The target is CheD, a probable chemoreceptor glutamine deamidase from Desulfitobacterium hafniense. Its site combines several strands and their neighbouring loops, a long loop bearing two phenylalanines, and the beginning of a helix.

Target sequence: MSNVISVGMADLKTTKAPNILMTAGLGSCIGICVHDPIQKVGGMAHIMLPTAGSAPGGNPAKYADTAMDLLVTEILRLGASKSRLRAKMAGGAQMFSFPGKPPVLKIGDRNAEQVIVELKRLGIPLLVSDVGGSFGRTIHFDVGTGDLKVRTINHGEKVI

Starting minibinder, 70 residues: PPPDLTDEELERRIREIVDRNAPGYSEETKAQFREVIREGRKNFGVGPDLSPRRRQLLLAEIELKDFLAQ

Here is the predicted structure of the unmutated complex.
């Protein structure tokens, strides 16, 4: 029996197989998913901004840099091996088209880039990503299989 | 999660976001920003933490700030 565990905005959760982690409302935010495929444990963070900067008392799950440290720490506490960790991510869209000259790197792009930087720092391979576009995403991550299901209104559902 | 915002509450918060972030802009430009937020992606869904309109507003302010920082 598997349970679906919801991860809110600026939140992170870890769990074990056969549980599923899900998050909705991925606009410019990133859902970053990490698991150990042998121990079949993993987690998901729903980050909103790339770096915490000078706000150390804030919620670490909100920022890609602080969320990645916490997420990995919590997955290791479930018995994972760091060298076996694998990652996938989705999100990083542009949901609002304001009139005028758009930024060269939009906030969603910067979120995705920062997650990549943090994964490289932690030595965790990024296997696949589904980022960008102008549509919202809902994702389900199976910590046992490593499957990441991505759903959108306009692009249906796919597993990566 | 709390009940979603009414139309009146949504319009008030859209005005607050634009006035707070674009105080030096013309009323014509601010009206354009409000319309973009109002017409934003309405498929944010219902999550456990925030109602759809509250999520829309939070993400809109992030993207507006990013746009204006250029």
């Amino acid at each position: 029996m598997s349970n679906v565990i919801s991860v809110g905005m600026a939140d992170l959760k870890t769990t074990k197989a056969p549980n599923i982690l899900m998050t909705a409302g991925l606009g410019s935010c990133i859902g970053i998913c990490v698991h150990d495929p042998i121990q079949k444990v993993g987690g998901m963070a729903h980050i909103m901004l790339p770096t915490a900067g000078s706000a150390p008392g804030g919620n670490p799950a909100k920022y890609a840099d602080t969320a990645m440290d916490l997420l990995v720490t919590e997955i290791l506490r479930l018995g994972a091996s760091k060298s076996r960790l694998r990652a996938k991510m989705a999100g990083g869209a542009q949901m609002f088209s304001f009139p005028g000259k758009p930024p060269v790197l939009k906030i969603g792009d910067r979120n995705a880039e920062q997650v990549i930087v943090e994964l490289k720092r932690l030595g965790i391979p990024l296997l696949v990503s589904d980022v960008g576009g102008s549509f919202g995403r809902t994702i389900h991550f199976d910590v046992g299989t490593g499957d990441l299901k991505v759903r959108t209104i306009n692009h249906g559902e796919k597993v990566i | 999660p709390p009940p979603d915002l009414t139309d009146e509450e949504l319009e008030r918060r859209i005005r607050e976001i634009v006035d707070r972030n674009a105080p030096g802009y013309s009323e014509e430009t601010k009206a354009q920003f409000r319309e973009v937020i109002r017409e934003g992606r309405k498929n944010f869904g219902v999550g456990p933490d925030l109602s759809p309109r509250r999520r829309q507003l939070l993400l809109a302010e992030i993207e507006l700030k990013d746009f204006l920082a250029q």

The binder's helices 2 and 3 flank target F96 and F98, while the loop between these helices reaches toward target M9. All structures and outcomes here are computed rather than measured, with each effect judged by comparing how predicted interfaces score.

The first variant, L59->Q in helix 3 of the binder, scores above the starting design. Leucine rests against target M9, whereas glutamine contacts target G27 and F96 and hydrogen-bonds to S28. An amide probably suits this partly polar spot better than a hydrocarbon does. This variant becomes the baseline, the design on which further mutations are made until another outscores it.

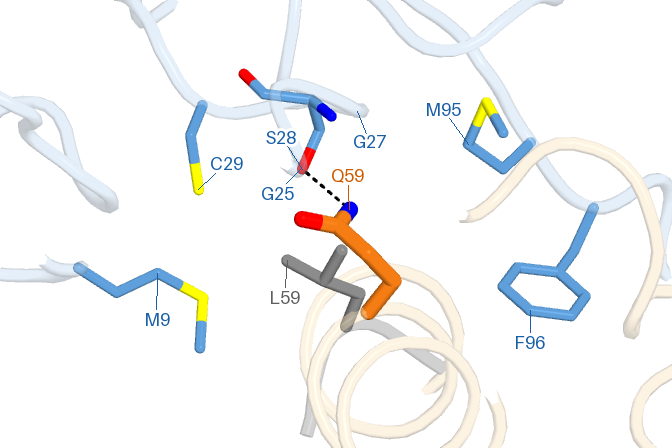
L59->Q near target M9, G27, S28 and F96, with the old side chain gray, the new one orange and target residues blue. These views use one predicted model apiece and draw its polar contacts as dashes; only those that persist from model to model count as bonds in the text.

N43->Y, in helix 2, is far inferior by the score. The asparagine only grazes the target around M95, G136 and I153, and with tyrosine the binder cannot be placed reliably. There may be too little room for the ring.

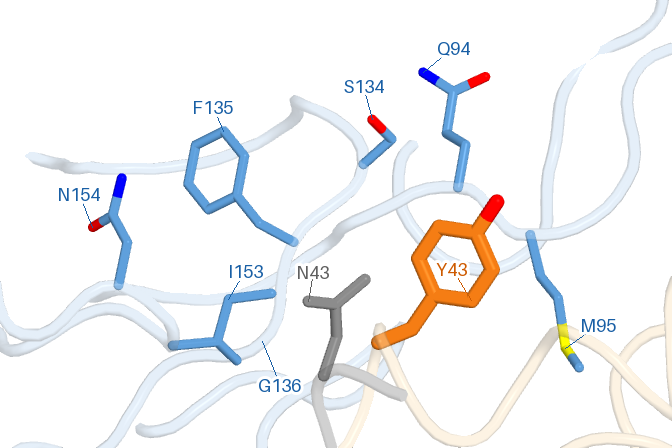
N43->Y beside target M95, S134, G136 and I153.

Combining P48->W in the loop with I62->Y and E63->N in helix 3 greatly reduces predicted binding. In the baseline, P48 touches target S6 and M22, I62 meets target I107, and E63 hydrogen-bonds to the backbone of target M95 and F96. The variant has no dependable placement, and the effects of added bulk and a shortened polar side chain cannot be separated.

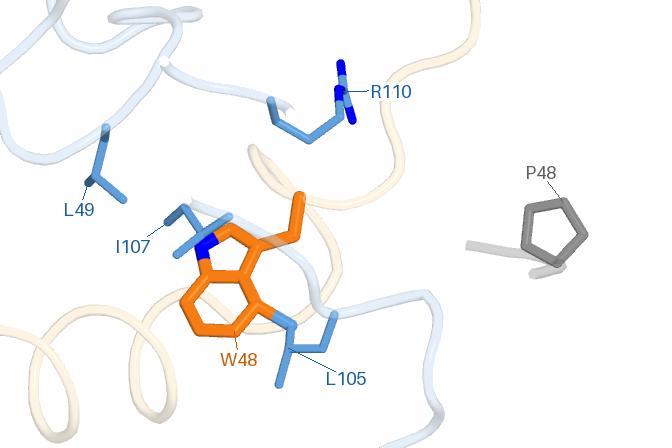
P48->W, with the old binder overlaid on the new pose and target L49, L105, I107 and R110 drawn.

A variant with G45->D and D49->E in the loop and R55->H in helix 3 probably scores below the baseline. D45 gains contact with target T138, T152 and I153, but E49 loses the hydrogen bond to the target M9 backbone. Position 55 moves its hydrogen bond from the backbone of target A24 to that of G25. No single cause stands out, and the baseline stays.

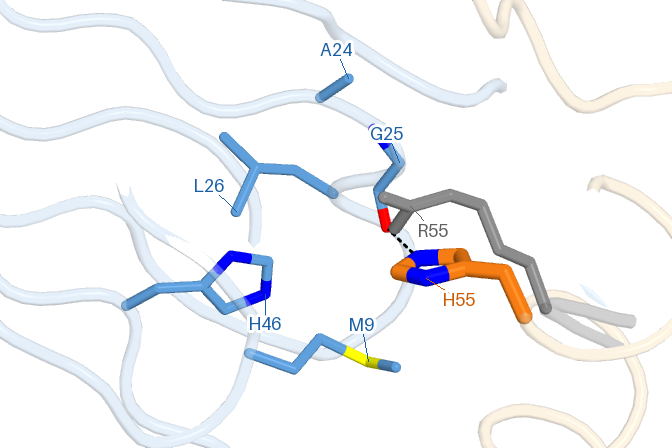
R55->H near target M9, A24 and G25.

V36->L in helix 2, together with R55->M and D66->V in helix 3, scores far below the baseline. Beforehand, V36 lies across target F96, S97 and F98, R55 bonds to the target A24 backbone, and D66 both hydrogen-bonds to the target I107 backbone and forms a salt bridge with target R110. Methionine and valine cannot supply those polar links, but the predicted arrangement is too uncertain to show which mutation matters.

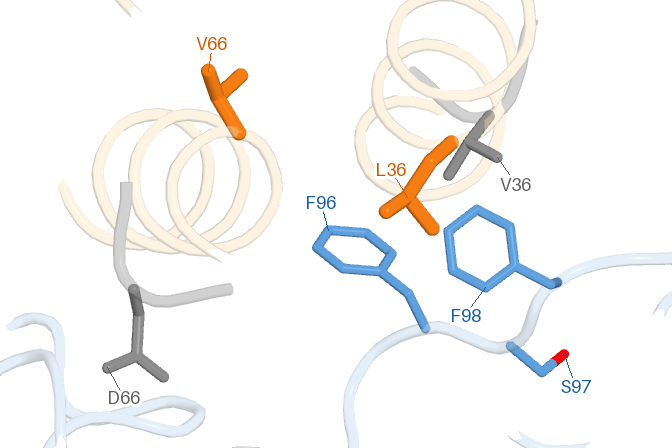
V36->L and D66->V, with the old binder overlaid on the new pose and target F96, S97 and F98 drawn.

F33->Y, in helix 2, is predicted to destabilize the complex severely. Phenylalanine lies against target F98 and P99, and adding a hydroxyl leaves the binder's position uncertain. The polar group may be hard to accommodate in this baseline's packing.

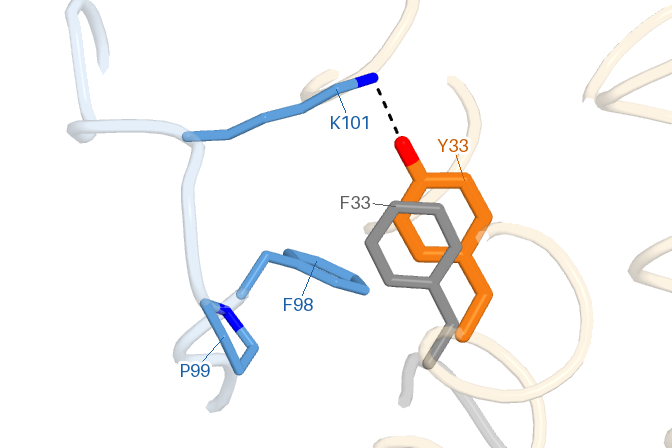
F33->Y beside target F98, P99 and K101.

With L64->M in helix 3, predicted binding is reduced. Both side chains touch target F98, but contacts elsewhere are traded, and binder L50 and L58 lose target M9. Branched leucine may hold this region more firmly than flexible methionine.

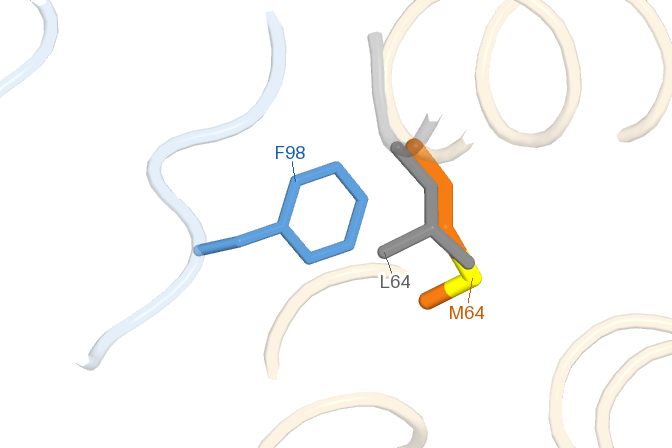
L64->M next to target F98.

F67->W, near the end of helix 3, is inferior by the score. Tryptophan keeps target F98, G100, K101 and P103 and adds a hydrogen bond to the K101 backbone, while losing P99. The new bond apparently does not make up for the larger ring's altered fit.

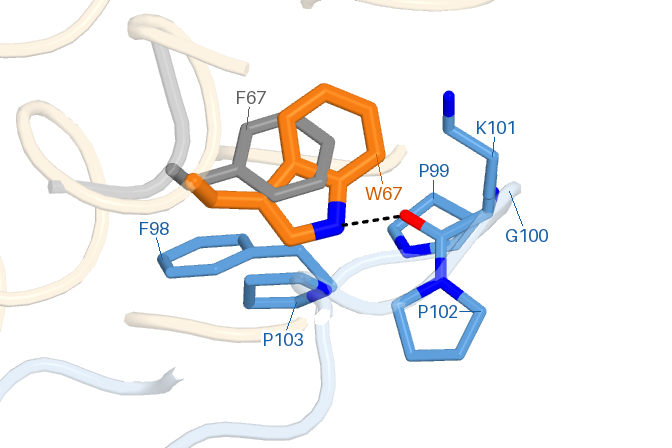
F67->W alongside target residues F98 to P103.

The next variant joins F33->Y and R41->M in helix 2 with G45->D in the loop, and predicted binding is improved. Y33 keeps the contacts with target F98 and P99. M41 reaches target F96, where arginine had no lasting partner. D45, unlike glycine, hydrogen-bonds to target T138 and forms a salt bridge with target R151. All three mutations enter the baseline. Since F33->Y fared so badly alone, its effect evidently depends on the residues around it.

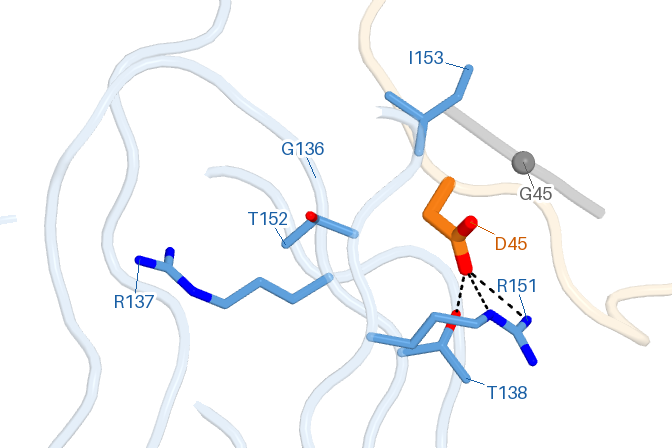
G45->D among target R137, T138, R151, T152 and I153.

The reversal D45->G leaves predicted binding essentially unchanged. The hydrogen bond and salt bridge disappear and glycine merely brushes target I153, so those attractive-looking contacts seem to add little. This variant also differs from the lone F33->Y variant only at position 41, suggesting that M41 is what makes the tyrosine acceptable. The baseline keeps D45.

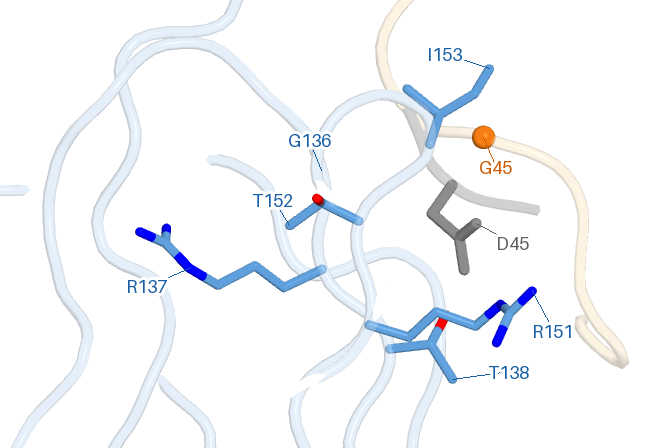
D45->G near target T138, R151 and I153.

Y33->F, G47->R and D66->I together are far inferior by the score. F33 still meets target F98 and P99, and R47 makes a backbone hydrogen bond to target R151. I66 touches target M48 and I107 but gives up the aspartate's hydrogen bond and salt bridge. The binder shifts, and its M41 and F44 both leave target F96. Losing the polar anchor at 66 is a plausible cause, though it is not tested alone.

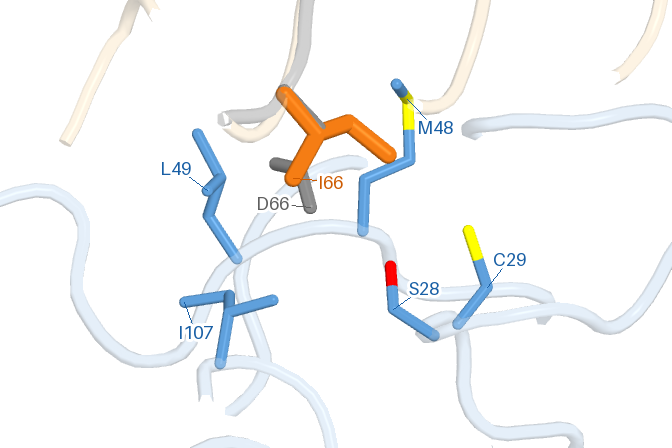
D66->I, with the old binder overlaid on the new pose and target M48, L49 and I107 drawn.

D45->P scores slightly above the baseline and is carried forward. Proline gives up the aspartate's polar links and sits against target G136, R137 and T152, while neighbouring binder V46 gains a backbone hydrogen bond to target R151. As aspartate and glycine score alike here, the small gain may come from proline stiffening the loop in a suitable shape.

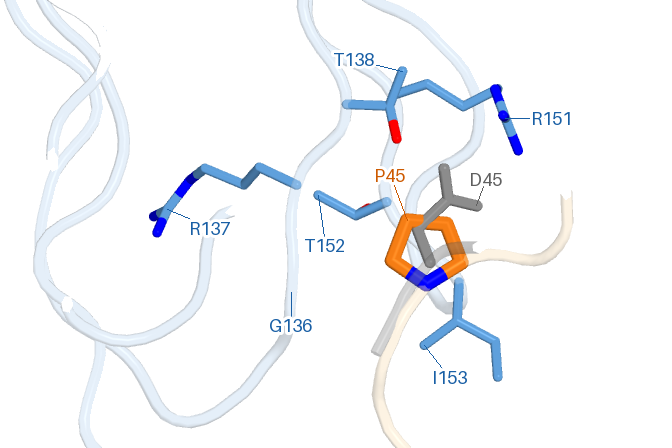
D45->P beside target G136, R137, R151 and T152.

R54->E, a charge reversal in helix 3, scores about level with the baseline and is not kept. Neither side chain has a persistent contact with the target, which probably explains the indifference, although a few contacts of the binder's loop rearrange.

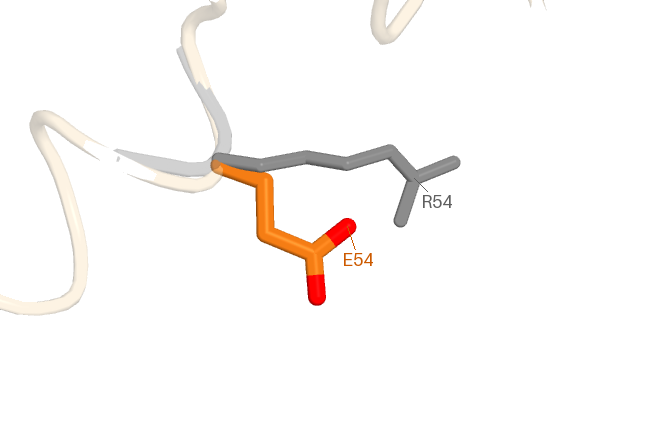
R54->E, with no target residue near enough to be drawn.

I37->L, in helix 2, sharply reduces predicted binding. Isoleucine touches target F98, and leucine touches both F96 and F98. However, binder M41 loses target F96, binder N43 loses its backbone pairing with target G136, and binder F44 loses target G27. Simply moving a branch in the side chain seems enough to disturb the surrounding fit.

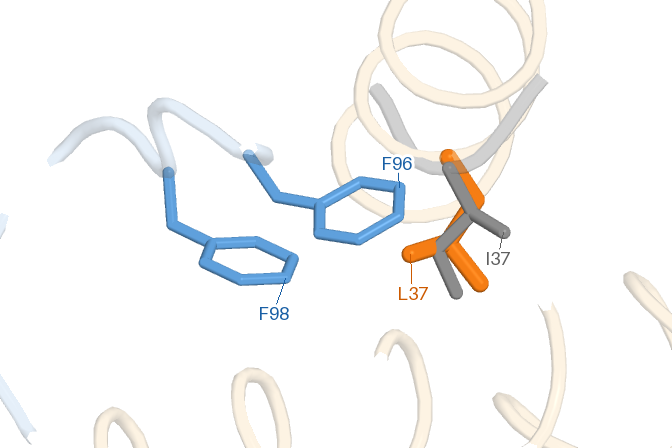
I37->L next to target F96 and F98.

F67->L makes no appreciable difference to the score, and the baseline retains phenylalanine. Leucine keeps target F98 but no longer reaches P99 or G100. Taken with the tryptophan variant, this suggests that a moderately sized hydrophobic group against target F98 is sufficient.

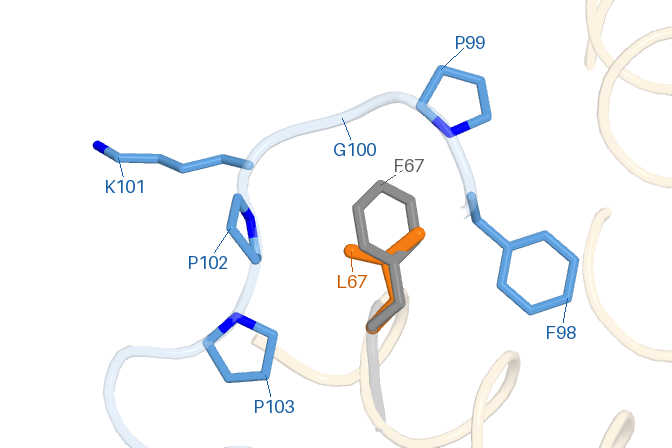
F67->L near target F98, P99 and G100.

A60->L, in helix 3, is predicted to destabilize the complex strongly. Alanine lies directly against target F96. Leucine adds contact with target M95, but helix 2 is repacked: binder Q32 and Y33 lose target P99, and binder I37 moves from target F98 to F96. The small alanine probably leaves space that the target's ring needs.

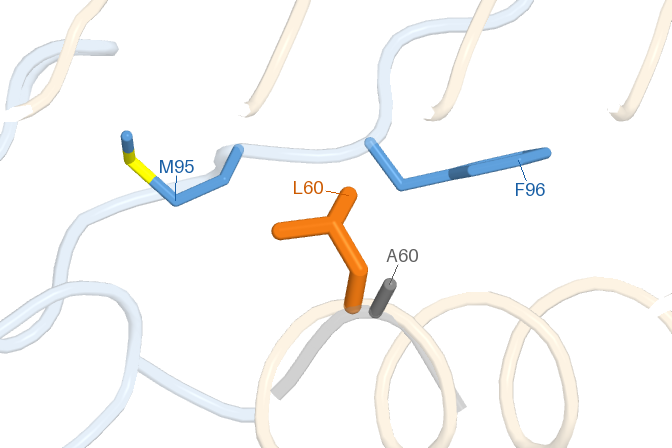
A60->L beside target M95 and F96.

A variant carrying I37->Q, N43->I and D66->Y scores far below the baseline. It puts a polar group where I37 met target F98, a beta-branched residue where N43 paired with the target G136 backbone, and a neutral ring where D66 paired with target R110. Any of these could hurt, and no trustworthy arrangement emerges to distinguish them.

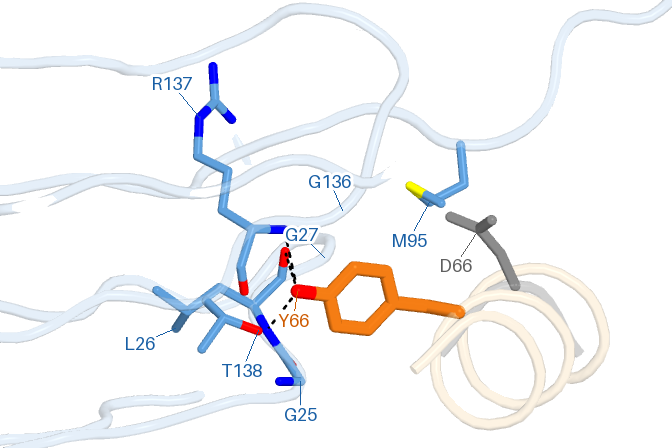
D66->Y, with the old binder overlaid on the new pose and target G25, G27, M95, G136 and T138 drawn.

With R55->M in helix 3, predicted binding is about unchanged, and the mutation is not adopted. Both side chains touch target M9, so the charge seems dispensable in this baseline. In the binder's loop, D49 gains a salt bridge with target R151 as V46 loses its hydrogen bond to that residue.

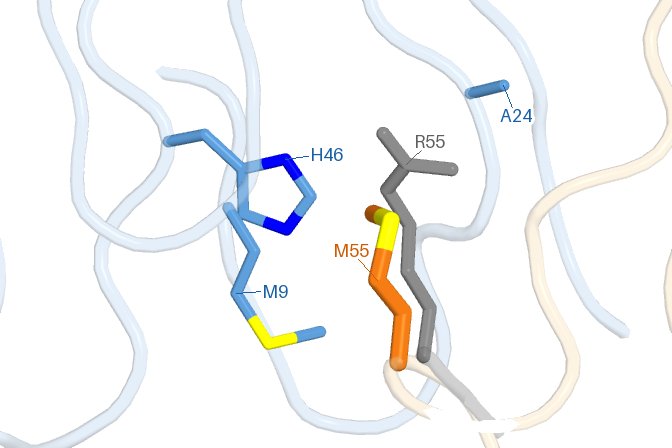
R55->M near target M9, A24 and H46.

The best design overall carries F33->Y, R41->M, G45->P and L59->Q. It is far superior to the starting design by the score, and its interface is predicted with confidence.

Final sequence: PPPDLTDEELERRIREIVDRNAPGYSEETKAQYREVIREGMKNFPVGPDLSPRRRQLLQAEIELKDFLAQ

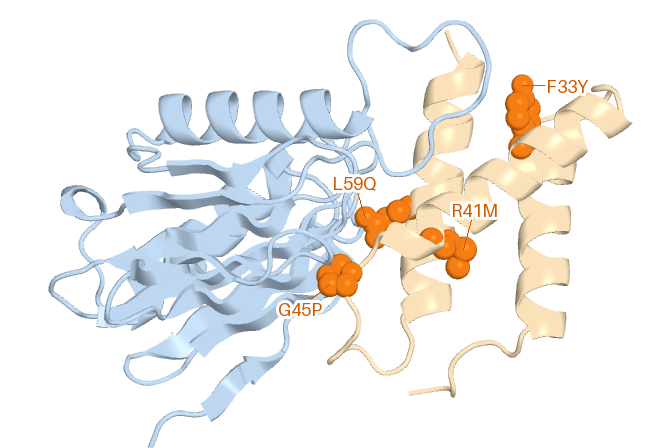
The whole final complex, with the target pale blue, the binder pale orange and the side chains that differ from the start as orange spheres.

The predictions favor a binder that fits closely around target F96 and F98 with mostly hydrophobic side chains: an aromatic ring at 33, V36, I37 and M41 from helix 2, and a small A60, L64 and either phenylalanine or leucine at 67 from helix 3. Tyrosine at 33 scores well only in the company of M41.

Around this core, they favor polar groups that meet the target's backbone. In the final design, Q59 bonds to target G25, G27, S28 and C29, E63 to target M95 and F96, and D66 to target I107, with a salt bridge to R110. Of these three, only Q59 is tested alone. Binder N43, V46 and G47 add backbone hydrogen bonds to target G136 and R151, F44 covers target G25 to G27, and proline is mildly preferred at 45. Charge at binder positions 45, 54 and 55 appears to matter little.

The predictions argue against extra bulk at 43, 60 and 67, against even conservative reshaping at 37 and 64, and, less certainly, against removing the acidic side chains at 63 and 66.